# Side-chain changes in a minibinder for a YceI-like protein

The target is a lipid/polyisoprenoid-binding YceI-like domain-containing protein from a Marinimicrobia bacterium.

Target sequence: MKKFVFIALFGTIVSQELEITSSQIVYSGNHPLHAWTGVSTEASGSITYNEDSETGSVRIEVPLSSFDSKLSSRDSNMLYYTEALDYPTVVFQSSKVTVGRASAGIEGKLTFHGVTQPLRVTASFDKKNKIVKGDFSIRLSDFEVERPSLLFVKIDDDIAINFKFEFK

Starting minibinder sequence: MESLKELAKRLFLEDKDEVKHMFKYGGDPEILEMKLKSLTYLYNYLVKNKVKISQEDVDEYHYAVSQ

Here is the predicted structure of the unmutated complex.
Amino acid sequence: MKKFVFIALFGTIVSQELEITSSQIVYSGNHPLHAWTGVSTEASGSITYNEDSETGSVRIEVPLSSFDSKLSSRDSNMLYYTEALDYPTVVFQSSKVTVGRASAGIEGKLTFHGVTQPLRVTASFDKKNKIVKGDFSIRLSDFEVERPSLLFVKIDDDIAINFKFEFK
Amino acid sequence: MESLKELAKRLFLEDKDEVKHMFKYGGDPEILEMKLKSLTYLYNYLVKNKVKISQEDVDEYHYAVSQ
């Protein structure tokens, strides 16, 4: 019976955990009358990379309360409409990471407002400077988030997200 | 970084003062309604989590939401 010998020959997968040393996540909201951004530097989690298999894994957690839009009443409204005091953390968990030379394809699930949705992101990766960055958008309606109105017009359903992580 | 309790208290106090200002000097009714919703949400959280709020601030909150 040769099963255990075969498994031993293929069973070693060495993954390197990349320690996040800084993070920046910017959300962008829009309304016909104005646009705004909120910035968090408090994202945490883990990133692993296996150079031999060109695969990895990502788990990121962001407190909604860590986003600062530079206007306290706007941040209060964000907490109210996202129910952030009940669902305080946005979580991304990868299911598949494919690492190329200068980019990575990341498939996973985003949990926001107690709702989980699939998310696919292409991130750029600078191995020399140890930076990962990219962008994506979400729709608030996909996460069952009430969209506030101003002058009888709801804010845009699309929220643009930009991210940058540094690691060592 | 502020804890969630510290942030909620700071935002509650700032929103309460802003609503008080809007009652005194006028403000857009739509914006006022949004602020009152946020204010109530923050207040309920602070009470549930036993965060200390001065009696003066509690009284001001109740006055604001009874308008």

All structures and binding effects here are predictions, not measurements, and may be mistaken.

## Round 1: Leu4 to Phe

Changing the binder's Leu4 to Phe is predicted to impair binding severely. In the parent, the best design so far, this leucine on the first helix rests against the target's Leu85. With phenylalanine, the binder has no reliable placement on the target. Both side chains are hydrophobic, so the trouble may be the ring's size and rigid shape. Leu4 stays.

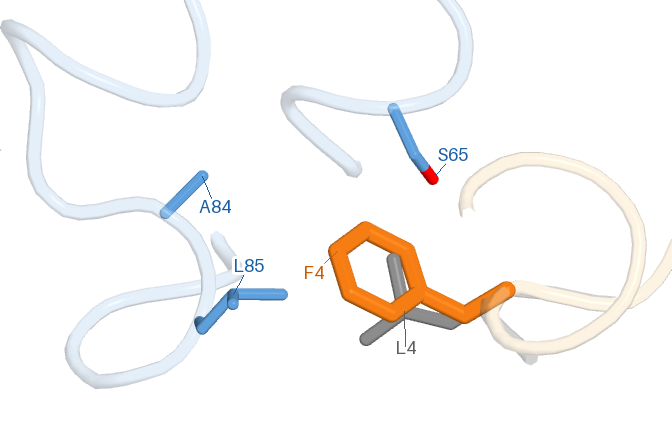
Leu4 to Phe, with the old side chain in gray, the new one in orange, and the target's Ser65, Ala84 and Leu85 in blue. Each close-up shows one of several predicted models, with close polar atoms joined by dashes; the text counts only contacts that most of the models share.

## Round 2: Glu30 to Trp

On the binder's second helix, Glu30 changes to Trp, and predicted affinity falls sharply. The glutamate lies against Leu150 in a target loop and hydrogen bonds to the backbone of neighboring Leu151. Tryptophan is much bulkier and has no oxygen to accept such a bond, which may be why the variant finds no convincing binding position. The change is dropped.

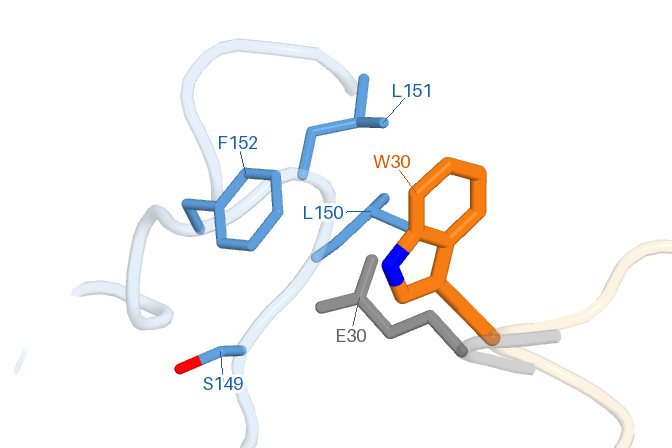
Glu30 to Trp beside the target's Ser149, Leu150, Leu151 and Phe152.

## Round 3: Met34 to Phe

Met34 to Phe, also on the binder's second helix, brings a large fall in predicted affinity. The methionine only grazes the target's Asn77, Tyr81, Pro148 and Ser149, and with phenylalanine the whole complex becomes uncertain. Light contact need not mean spare room: a flexible chain may fit where a stiff ring cannot. The parent keeps Met34.

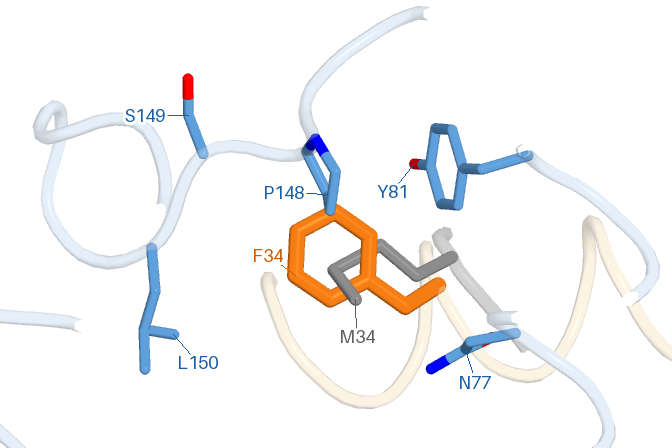
Met34 to Phe among the target's Asn77, Tyr81, Pro148, Ser149 and Leu150.

## Round 4: Tyr45 to Glu

When the binder's Tyr45 changes to Glu, predicted affinity falls steeply. From the second helix, the tyrosine leans on the target's Leu85, while the variant cannot be placed with confidence. A charged carboxylate is probably a poor substitute for a broad ring against this hydrophobic side chain. The parent stands.

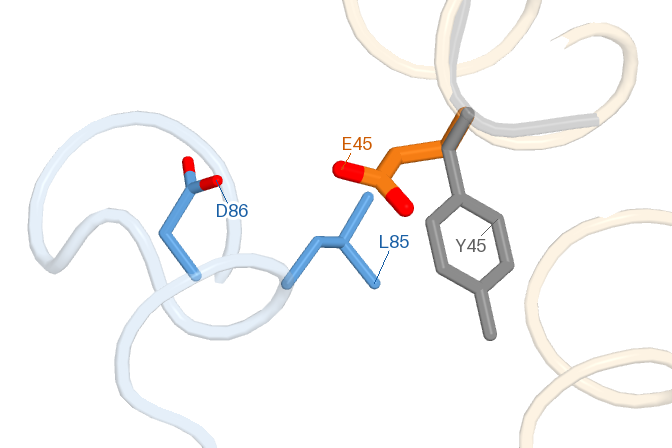
Tyr45 to Glu, laid onto the parent's pose, with the target's Leu85 and Asp86.

## Round 5: Glu30 to Leu

Glu30 to Leu in the binder is predicted to impair binding greatly. Leucine might seem a natural partner for the target's Leu150, but it cannot reproduce glutamate's hydrogen bond to the Leu151 backbone, and no dependable complex emerges. Together with the tryptophan result, this suggests that hydrophobic surface cannot replace the polar link to this loop. Glu30 remains.

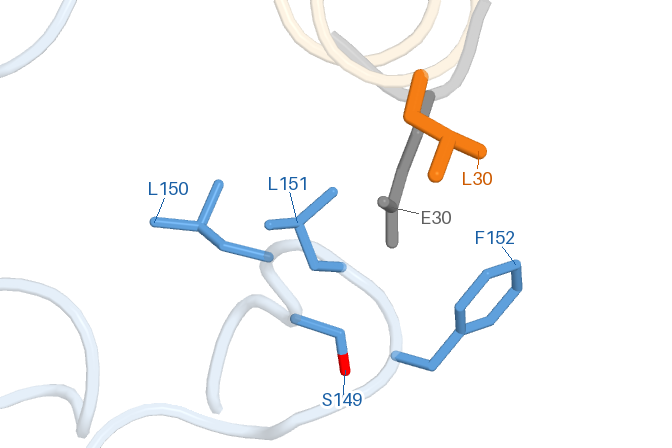
Glu30 to Leu next to the target's Ser149, Leu150, Leu151 and Phe152.

## Round 6: Lys37 to Thr

Predicted affinity falls a long way when the binder's Lys37 changes to Thr. This lysine on the second helix lies against the target's Tyr80, a pairing that suits its long hydrocarbon stem. With threonine, the binder's position is unresolved. The short, branched side chain may fail to reach the ring, and it is also less favorable in a helix. Lys37 is retained.

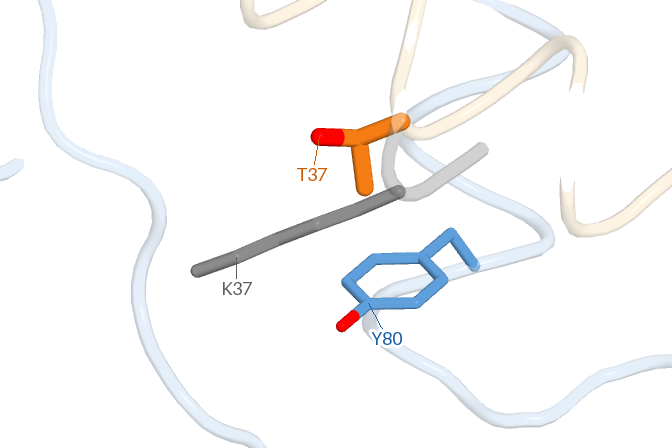
Lys37 to Thr beside the target's Tyr80.

## Round 7: Tyr45 to Phe

Changing the binder's Tyr45 to Phe, which removes only a hydroxyl, is predicted to impair binding. The ring still meets the target's Leu85. Elsewhere, the binder's Lys35 gains packing against the target's Ser73, while the binder's Ile31 loses contact with the target's Leu150. The hydroxyl has no evident bonding partner on the target, so the contacts do not clearly explain the loss. Tyrosine stays.

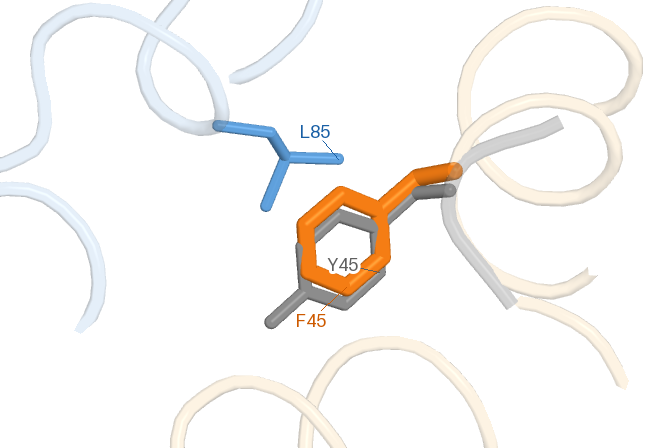
Tyr45 to Phe with the target's Leu85.

## Round 8: Tyr41 to Ser

With the binder's Tyr41 changed to Ser, predicted affinity falls heavily. This tyrosine on the second helix nestles among the target's Leu79, Tyr80, Glu83 and Leu85. It also hydrogen bonds to the target's Asp86 and to the backbone at Glu83 and Leu85. Serine keeps a hydroxyl but probably lacks the reach and bulk to serve these partners, and the binder no longer docks convincingly. The change is discarded.

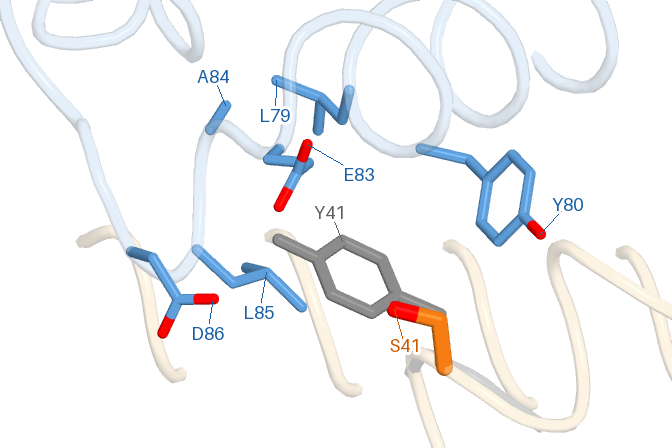
Tyr41 to Ser among the target's Leu79, Tyr80, Glu83, Ala84, Leu85 and Asp86.

## Round 9: Asp15 to Asn

Asp15 to Asn, on the binder's first helix, is predicted to impair binding. Both side chains hydrogen bond to the target's Ser76, so the contacts leave the difference unexplained. One possibility is that a charged carboxylate accepts that bond more strongly than a neutral amide. Asp15 is kept.

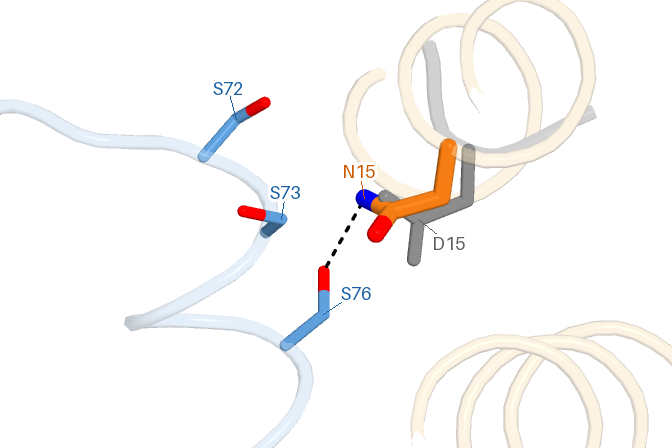
Asp15 to Asn near the target's Ser72, Ser73 and Ser76.

## Round 10: Tyr45 to Leu

The binder's Tyr45 changes to Leu, and predicted affinity falls far below the parent's. Where tyrosine sits against the target's Leu85, leucine yields no trustworthy arrangement. Since phenylalanine costs less than either leucine or glutamate, an aromatic ring seems to matter here, beyond simple hydrophobicity. The starting design is still the parent.

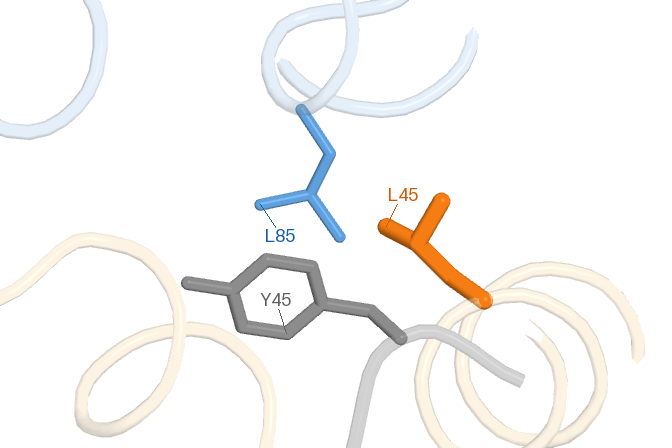
Tyr45 to Leu beside the target's Leu85.

## Round 11: Ser38 to Thr

Ser38 to Thr, on the binder's second helix, is predicted to improve binding. Serine touches the target's Ser76 and hydrogen bonds to Asn77. Threonine preserves both interactions and also reaches the target's Tyr80, so its extra methyl group plausibly fills a small gap while the hydroxyl keeps its job.

Nearby, the binder's Leu11 gains contact with the target's Ser76, and the binder's Met34 settles against the target's Asn77 and Tyr81. The binder's Lys35, however, loses its hydrogen bond to the target's Ser73. The Thr38 design becomes the parent.

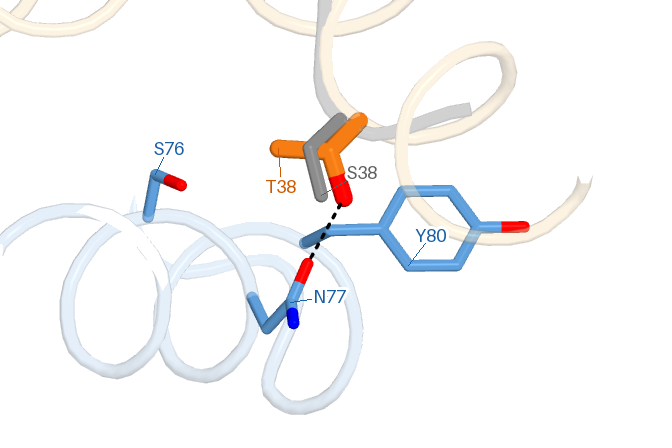
Ser38 to Thr with the target's Ser76, Asn77 and Tyr80.

## Round 12: Leu11 to Phe

On the binder's first helix, Leu11 changes to Phe, and predicted affinity rises sharply. Leucine contacts the target's Ser72 and Ser76, whereas phenylalanine lies across Asp75, Ser76 and Leu79. The ring may cover this target helix better, with Leu79 offering a hydrophobic partner.

Polar contacts shift too, and may contribute. The binder's Glu18 now hydrogen bonds to the target's Ser73, and the binder's Lys35 bonds to that serine's side chain and backbone. The binder's Met34 gives up its packing against the target's Asn77. Phe11 joins Thr38 in the new parent.

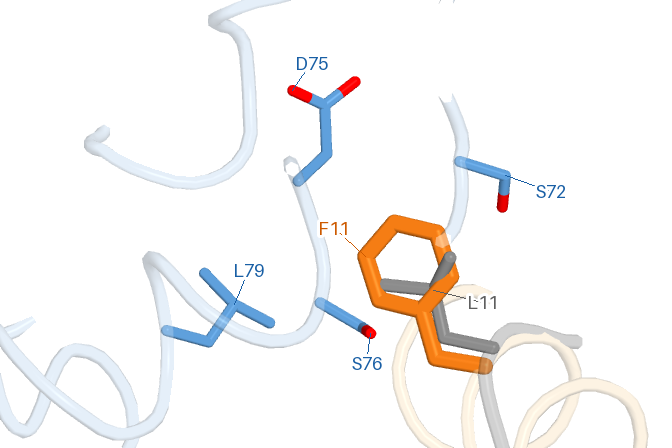
Leu11 to Phe alongside the target's Ser72, Asp75, Ser76 and Leu79.

## Round 13: Lys37 to Gln

Predicted affinity falls when the binder's Lys37 changes to Gln. Glutamine still rests on the target's Tyr80, but the binder's Glu18 and Lys35 lose their hydrogen bonds to the target's Ser73. Whether those losses cause the fall is unclear. Threonine and glutamine are both shorter than lysine and uncharged, so length or positive charge may count here. The parent keeps Lys37.

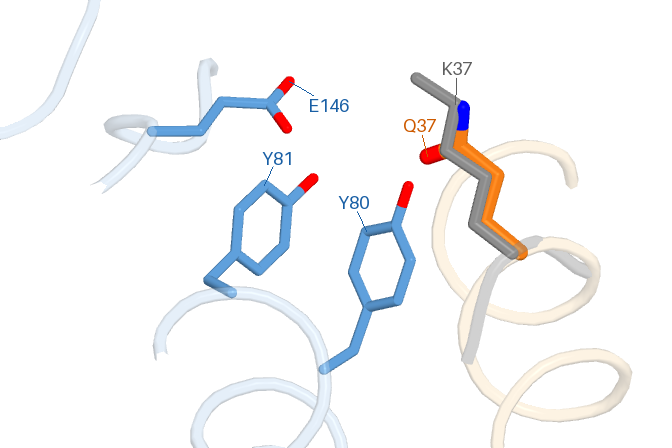
Lys37 to Gln near the target's Tyr80, Tyr81 and Glu146.

## Round 14: Met34 to Gln

Changing the binder's Met34 to Gln leaves predicted affinity about the same. Methionine contacts the target's Tyr81. Glutamine keeps that contact, hydrogen bonds to the same tyrosine and touches the target's Asn77. Meanwhile, the bonds from the binder's Glu18 and Lys35 to the target's Ser73 disappear, so gains and losses may cancel. Unlike phenylalanine, glutamine resembles methionine in size and flexibility, which could explain why it is tolerated. Met34 stays.

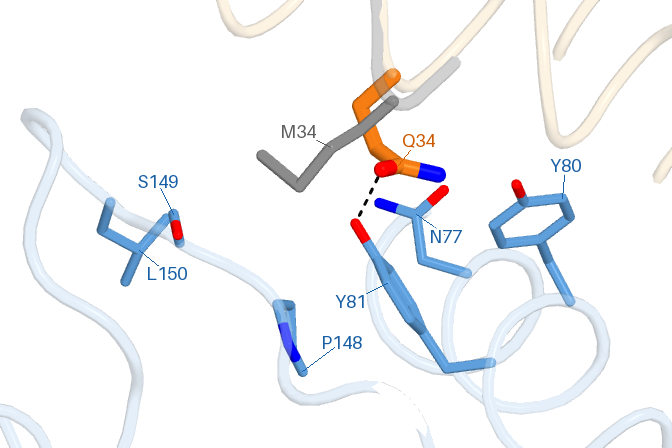
Met34 to Gln among the target's Asn77, Tyr80, Tyr81, Pro148, Ser149 and Leu150.

## Round 15: Tyr41 to Glu

Tyr41 to Glu in the binder is predicted to impair binding drastically. In this parent, the tyrosine still sits among the target's Leu79, Tyr80, Glu83 and Leu85, and its hydrogen bonds now include the Asp86 backbone. The variant has no well-defined binding position. Like serine, glutamate lacks the ring that seems to fill this site, and its charge may also repel the target's Glu83 and Asp86. Tyr41 remains.

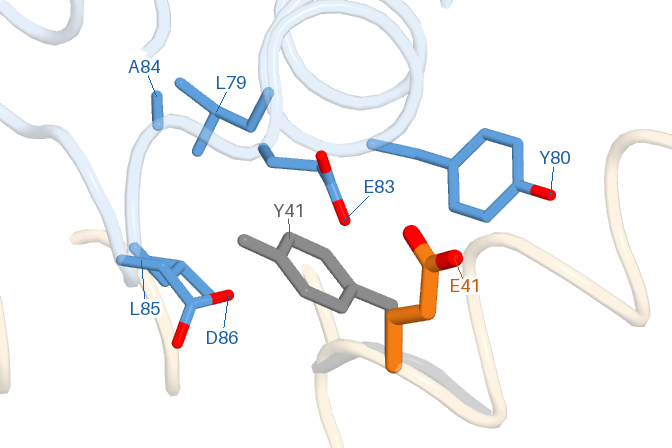
Tyr41 to Glu, laid onto the parent's pose, with the target's Leu79, Tyr80, Glu83, Ala84, Leu85 and Asp86.

## Round 16: Glu18 to Thr

Glu18 to Thr, on the binder's first helix, makes little difference to predicted affinity. Glutamate hydrogen bonds to the target's Ser73, while threonine makes no consistent contact with the target. That bond therefore appears to be dispensable. The change is not carried forward.

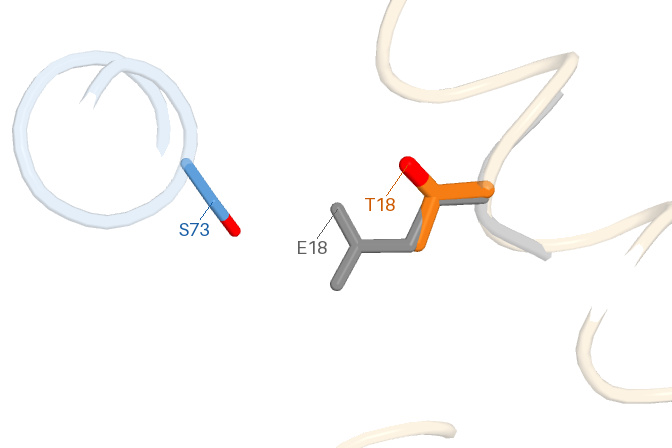
Glu18 to Thr near the target's Ser73.

## The resulting design

The best design is the one from round 12, carrying Ser38 to Thr and Leu11 to Phe. It is predicted to bind far better than the starting design, and its interface is modelled with confidence.

Final sequence: MESLKELAKRFFLEDKDEVKHMFKYGGDPEILEMKLKTLTYLYNYLVKNKVKISQEDVDEYHYAVSQ

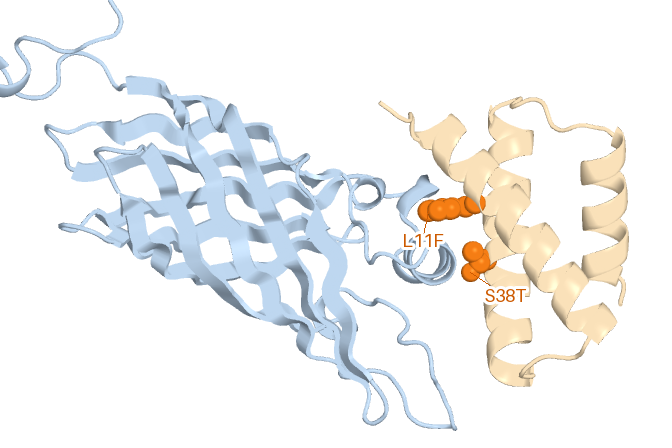
The whole final complex, with the target in pale blue, the binder in pale orange, and the changed side chains, Phe11 and Thr38, as orange spheres.

## What this target wants from a binder

The predictions favor aromatic side chains along the target's stretch from Asp75 to Asp86. The binder's Tyr41 looks like the anchor, combining ring packing with hydrogen bonds. Phenylalanine at binder position 11 reaches the target's Leu79, and tyrosine is the best residue tried at position 45, against the target's Leu85. At binder position 38, threonine adds packing while keeping the hydrogen bond to the target's Asn77.

Around this core, the predictions favor keeping the binder's Asp15, Glu30 and Lys37, whose target partners are Ser76, the loop backbone at Leu151 and Phe152, and Tyr80, respectively. Binder position 34 accepts a flexible methionine or glutamine, and position 18 does about as well with threonine as with glutamate.

The changes to avoid in the binder, according to these predictions, are bulky rings at positions 4, 30 and 34, loss of the ring at 41 or 45, and the uncharged replacements tried at 15, 30 and 37.